User: How can a nanobody grip a site where small helical residues offer little to hold, and the surrounding loops mix charges with tryptophans? The target is a glycosyltransferase family 2 protein from Corallococcus carmarthensis.

Target sequence: MSNPTPKRPRVSVVIPAFNVERYLGAALASALGQTVEDVEVVVVDDGSTDGTVAVARGQGDARVRVFENERNQGPARTRNVAIEQARGEWIAILDADDWWKQDRLERLLGNRPANDVP

Starting nanobody: EVQLVESGGGLVQAGGSLRLSCVASGITIEGRLLAWYRQPPGNERDWVATIGPKGTFYADSVKGRFTVSRDNAKNTLYLQMNSLEPEDTATYYCWDFNAEIWGQGTLVTVSS

Model: It has to cover a nonpolar patch while satisfying the polar rim. All structures and binding effects here are computed, not measured. Numbering runs sequentially along each chain, with no antibody scheme.

Initially, the binder's Leu33, Trp47, Thr50, Phe57 and Phe97 cover the target's helix from Gly25 to Leu32. At the rim, the binder forms salt bridges to the target's Arg22 and Glu37 and hydrogen bonds to its Gln102. Each variant is built on the best design so far, the incumbent, and compared with it.

User: With alanine in place of Thr50 and leucine in place of Glu100, does the binder retain less affinity?

Model: No, its predicted affinity is about the same, so the incumbent stays. In CDR2, alanine only grazes the target's Ala29, where threonine packs. In CDR3, leucine trades the target's Lys101 for its Trp99. The binder's Phe97 gains a backbone hydrogen bond to the target's Gln102 as Asn98 loses one. Gains and losses may cancel.

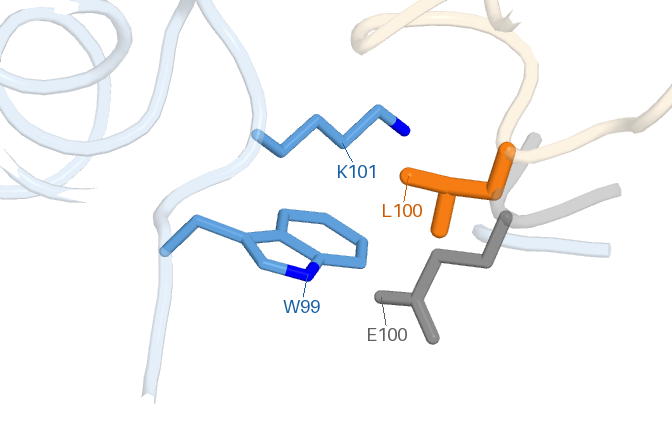
Leucine (orange) in place of the binder's Glu100 (gray), with the target's Trp99 and Lys101 in blue. Here and below, any dashes link polar atoms that lie close in one sampled model; the description keeps to bonds found in a majority of the models.

User: Can a variant with histidine in place of Pro53 and tryptophan in place of Phe97 out-bind the incumbent?

Model: No, it is predicted to fall far short, with no reliable bound structure. The binder's Phe97 lies against the target's Ser30 and Trp99, where a larger ring may not fit. Losing proline could also reshape CDR2, so either mutation may be responsible.

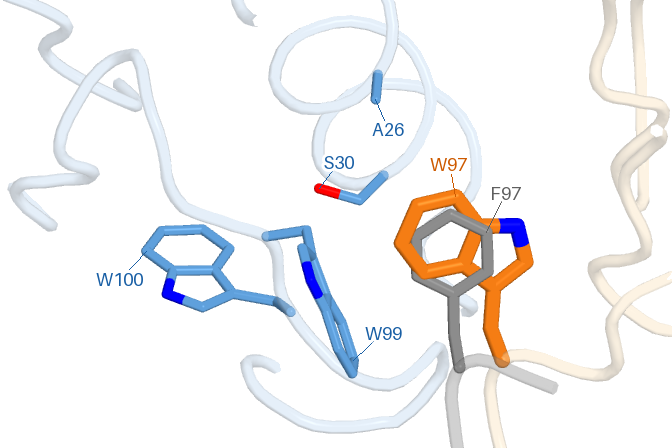
Tryptophan in place of the binder's Phe97, near the target's Ser30, Trp99 and Trp100.

User: Evaluate aspartate in place of each of the binder's Leu33, Phe57 and Glu100.

Model: Predicted affinity decreases sharply, and the binder's placement becomes uncertain. Leu33 in CDR1 normally covers the target's Ser30 and Gln102, and Phe57 in CDR2 its Ala29 and Leu32. Burying carboxylates there would cost them their water, a plausible penalty, although shortening Glu100 may contribute.

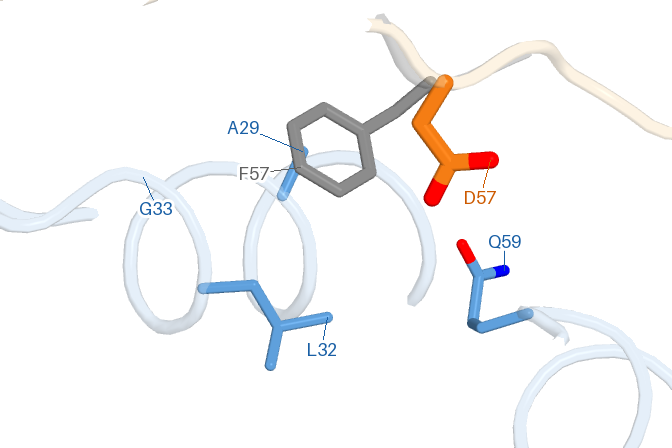
Aspartate in place of the binder's Phe57, laid onto the earlier design's pose beside the target's Ala29 and Leu32.

User: With histidine in place of Lys54, does the binder still hold on as well?

Model: Yes, and even better in the prediction, making this the incumbent. This CDR2 residue still rests against the target's Glu37, but a hydrogen bond replaces the salt bridge. Exposed salt bridges often contribute little, and the less flexible histidine may give up less freedom on binding.

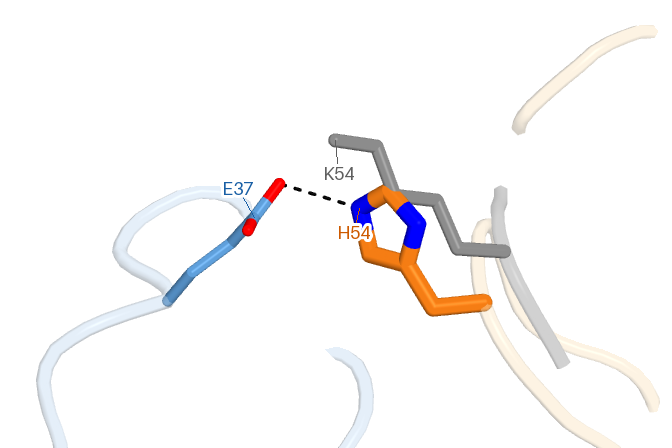
Histidine in place of the binder's Lys54, beside the target's Glu37.

User: Do serine in place of Arg32 and glutamate in place of Thr50 impair binding?

Model: Yes, predicted binding is badly impaired, and no convincing complex emerges. The binder's Arg32 only brushes the target's Gln102, whereas Thr50 sits against its Ala29. A charge facing that methyl group is the likelier problem, though the two mutations are not separated.

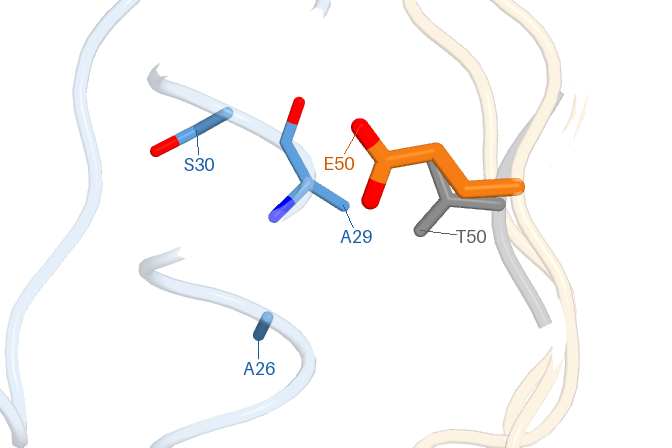
Glutamate in place of the binder's Thr50, near the target's Ala26, Ala29 and Ser30.

User: Does aspartate in place of the binder's Gly31 weaken or strengthen the association?

Model: It is predicted to do neither, and the incumbent stands. This CDR1 position hydrogen-bonds to the target's Gln102 through its backbone, which aspartate does equally. The added side chain finds no partner.

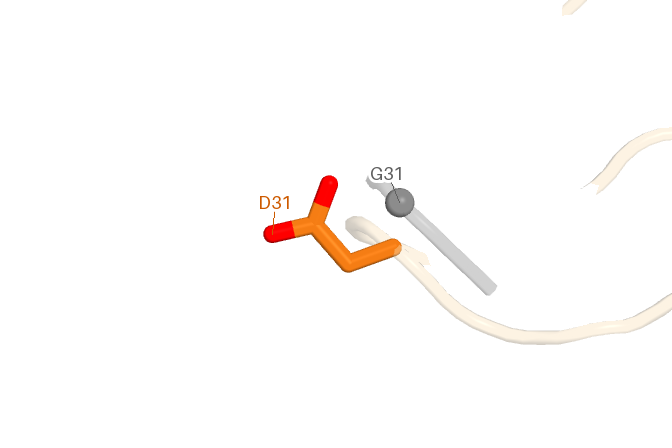
Aspartate in place of the binder's Gly31, with no target residue close enough to draw.

User: With alanine in place of Gly52, tyrosine in place of Phe57 and leucine in place of Ala99, does the binder retain less affinity?

Model: No, it is predicted to hold more, and all three mutations carry forward. Tyr57 keeps the ring against the target's Ala29 and Leu32 and adds packing and a hydrogen bond with its Asp61. The binder's Ala52 skims the target's Gly33 as Pro53 loses its packing there, and Leu99 makes no lasting contact. The hydroxyl is an appealing explanation, but it is not tested alone.

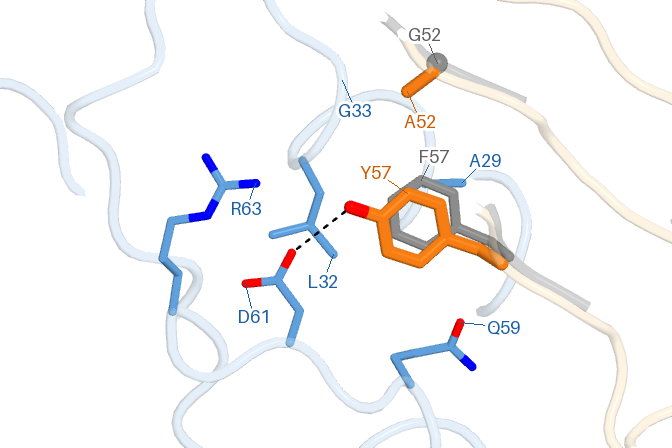
Tyrosine in place of the binder's Phe57 and alanine in place of its Gly52, near the target's Ala29, Leu32, Gly33 and Asp61.

User: Can a variant with leucine in place of Tyr57 and asparagine in place of Tyr58 out-bind the incumbent?

Model: No, it falls far short in the prediction. Leu57 still meets the target's Ala29 and Leu32 and picks up its Leu28 and Gln59, but loses Asp61. The binder's position 58 gives up a faint contact with that Gln59, while its framework Glu44 settles against the target's Arg22. The new packing apparently cannot make up for the two tyrosines.

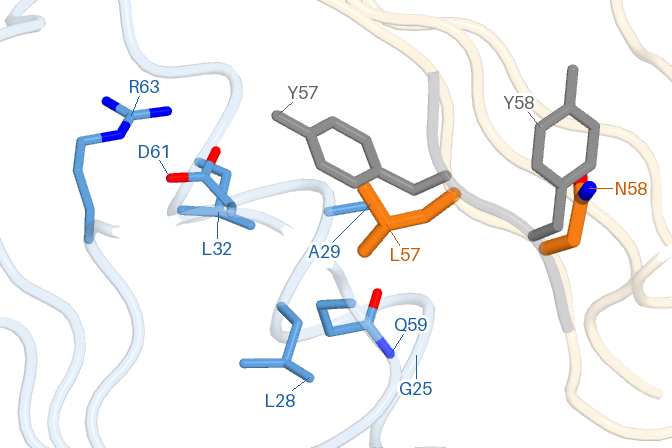
Leucine in place of the binder's Tyr57 and asparagine in place of its Tyr58, near the target's Leu28, Leu32, Gln59 and Asp61.

User: Evaluate serine in place of the binder's Leu33 together with leucine in place of its Tyr57.

Model: Computed affinity decreases steeply, leaving no dependable binding arrangement. Serine is probably too small to cover the target's Ser30 and Gln102, and leucine cannot hydrogen-bond to its Asp61 through a side chain. Two parts of the interface may be loosened at once.

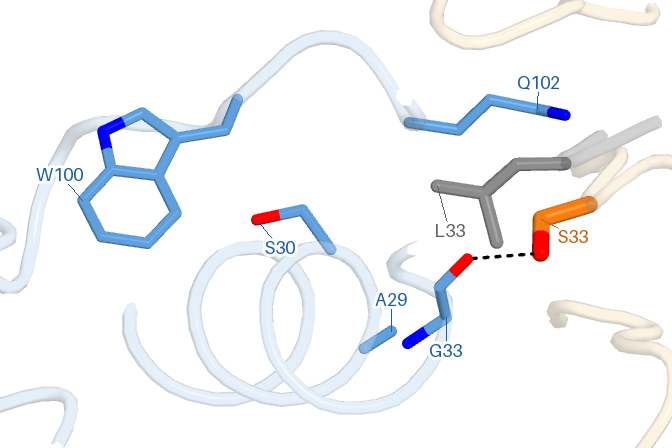
Serine in place of the binder's Leu33, near the target's Ser30, Gly33 and Gln102.

User: With aspartate in place of Gly31, tyrosine in place of Phe97 and aspartate in place of Asn98, does the binder still hold on as well?

Model: No, it is predicted to hold on less well. Asp31 keeps its backbone bond, and Tyr97 still lies against the target's Ser30 and Trp99. Asp98 keeps a hydrogen bond to the backbone of the target's Gln102, loses the other bond to that residue and gains one to its Lys101. Since Asp31 alone is neutral in an earlier design, suspicion falls on the CDR3 pair.

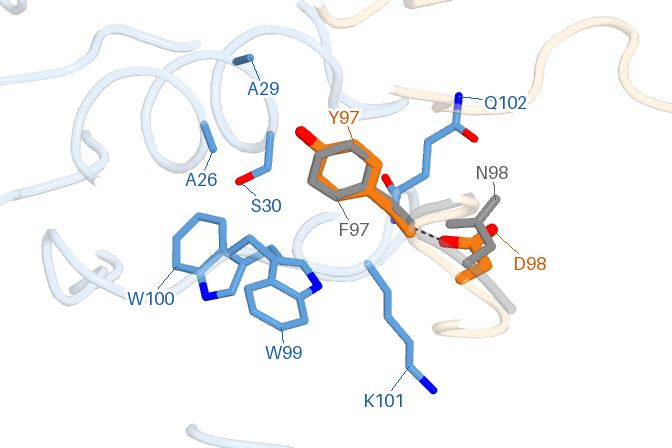
Tyrosine in place of the binder's Phe97 and aspartate in place of its Asn98, near the target's Ser30, Trp99, Lys101 and Gln102.

User: Do valine in place of the binder's Ile29 and arginine in place of its Pro53 impair binding?

Model: No, they improve predicted binding, and this variant becomes the incumbent. Position 29 in CDR1 stays off the target. Position 53 trades glancing contacts with the target's Gly33 and Gln102 for one with its Glu37. Charge attraction might help, but no salt bridge appears, and the contacts do not explain the gain.

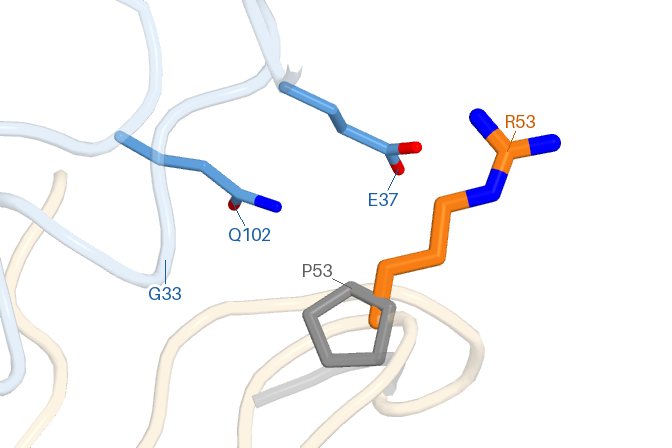
Arginine in place of the binder's Pro53, near the target's Gly33, Glu37 and Gln102.

User: Do serine in place of Tyr57, glycine in place of Tyr58 and isoleucine in place of Phe97 weaken or strengthen the association?

Model: They are predicted to weaken it greatly, and the bound geometry is unresolved. The incumbent's Tyr57 now hydrogen-bonds to both Asp61 and Arg63 of the target, a reach serine probably lacks. Isoleucine removes the flat face beside the target's Trp99. With three aromatic rings gone, no single loss can be blamed.

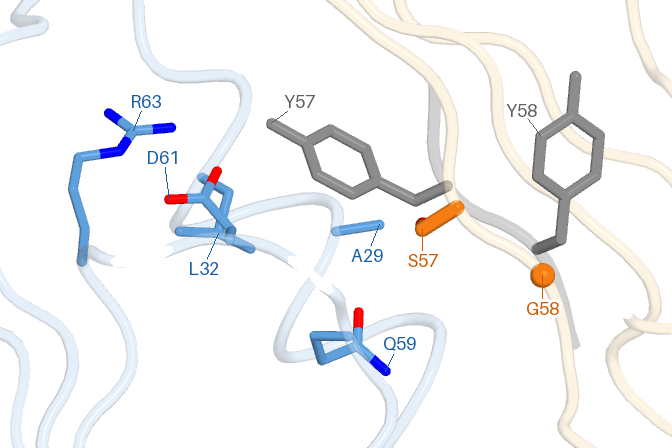
Serine in place of the binder's Tyr57 and glycine in place of its Tyr58, near the target's Leu32, Gln59, Asp61 and Arg63.

User: With phenylalanine in place of Tyr57 and aspartate in place of Asn98, does the binder retain less affinity?

Model: Yes, it is predicted to retain less. Phe57 covers the target's Ala29 and Leu32 but loses Asp61 and Arg63. Asp98 adds contacts with the target's Lys101 and Gln102, yet the binder's Gly31 and Leu33 lose their backbone bonds to that Gln102, and Glu100 no longer packs against Lys101. Either mutation could account for the decline.

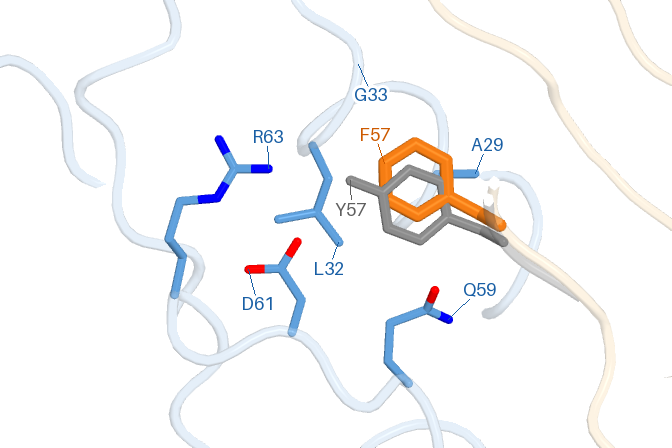
Phenylalanine in place of the binder's Tyr57, near the target's Ala29, Leu32, Asp61 and Arg63.

User: Can a variant with glutamine in place of Leu33 and glycine in place of Ala52 out-bind the incumbent?

Model: No, it is expected to fall far short, and no trustworthy complex forms. Glutamine puts an amide where leucine covers the target's Ser30 and Gln102. Earlier designs dock with glycine at binder position 52, which makes the lost leucine the stronger suspect.

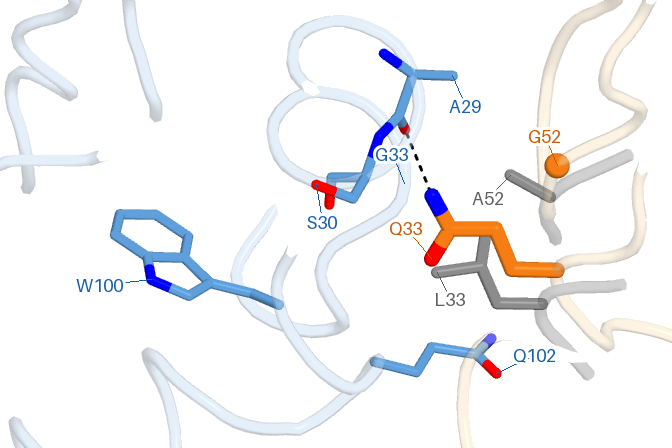
Glutamine in place of the binder's Leu33 and glycine in place of its Ala52, near the target's Ser30, Gly33 and Gln102.

User: Evaluate serine in place of Thr28, aspartate in place of Glu30 and aspartate in place of Asn98, all in the binder.

Model: Predicted affinity decreases. Neither CDR1 position has a persistent target contact, before or after. Asp98 packs against the target's Gln102 and bonds to its backbone, but loses asparagine's other hydrogen bond there. Every variant with Asp98 fares worse, perhaps because the amide donor is missing or the target's Asp103 is nearby, though it always comes with other mutations.

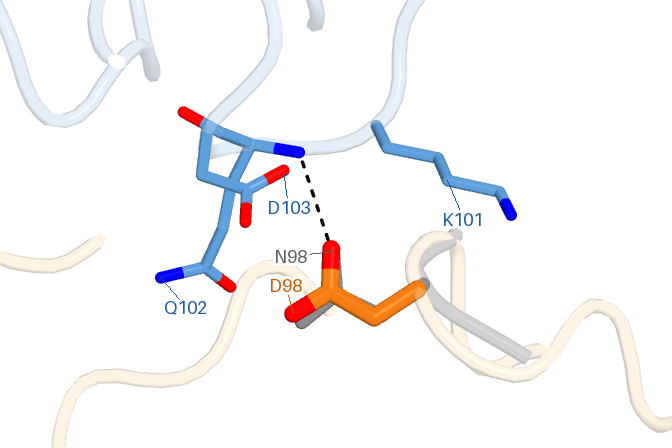
Aspartate in place of the binder's Asn98, near the target's Lys101, Gln102 and Asp103.

User: With tyrosine in place of Leu33 and aspartate in place of Glu100, does the binder still hold on as well?

Model: No, it holds on far less well in the prediction, without a credible docking position. Tyrosine may crowd the space by the target's Ser30 and Gln102. The incumbent's Glu100 packs against the target's Trp99 and Lys101 and forms a salt bridge with the latter, which the shorter aspartate may struggle to reach.

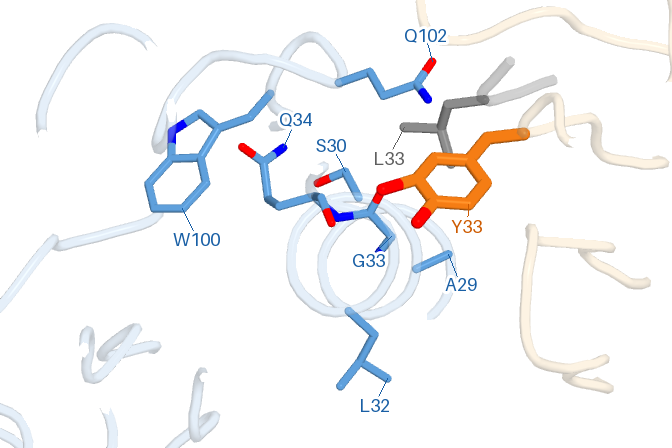
Tyrosine in place of the binder's Leu33, near the target's Ser30, Gly33 and Gln102.

User: Which design is best overall, and what does this target want?

Model: The best carries Val29, Ala52, Arg53, His54, Tyr57 and Leu99. It is predicted to bind far better than the starting nanobody, with a confidently modelled interface.

Its sequence: EVQLVESGGGLVQAGGSLRLSCVASGITVEGRLLAWYRQPPGNERDWVATIARHGTYYADSVKGRFTVSRDNAKNTLYLQMNSLEPEDTATYYCWDFNLEIWGQGTLVTVSS

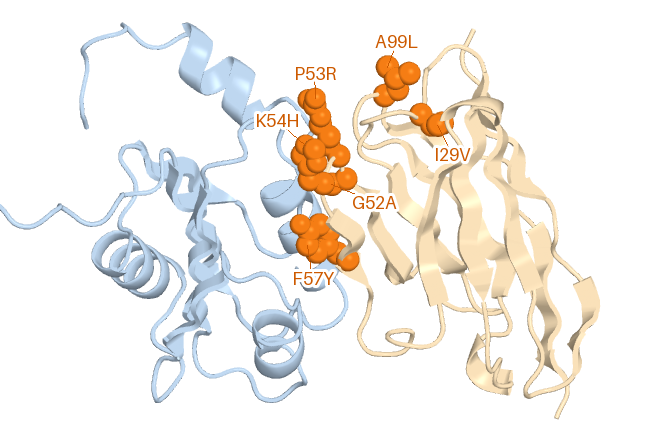
The whole final complex, with the target pale blue, the binder pale orange and side chains that differ from the start as orange spheres.

The predictions favor uncharged cover for the target's helix: the binder's Leu33, Trp47 and Phe97, with a small residue at 50. At binder position 57 they favor tyrosine, whose ring covers the target's Ala29 and Leu32 while its hydroxyl reaches Asp61 and Arg63.

At the rim, they favor histidine over lysine at binder position 54, facing the target's Glu37, and asparagine at 98, joining the backbones of Gly31 and Leu33 in holding the target's Gln102. The binder's Glu44 and Asp46 pair with the target's Arg22, its Trp95 meets Trp99, and its Glu100 pairs with Lys101, though of these only Glu100 is varied.

The predictions argue against replacing the binder's Leu33 or Phe97, removing the ring at 57, putting acids against the helix, or using aspartate at 98. Those warnings all rest on combined mutations, so each position's share remains an inference.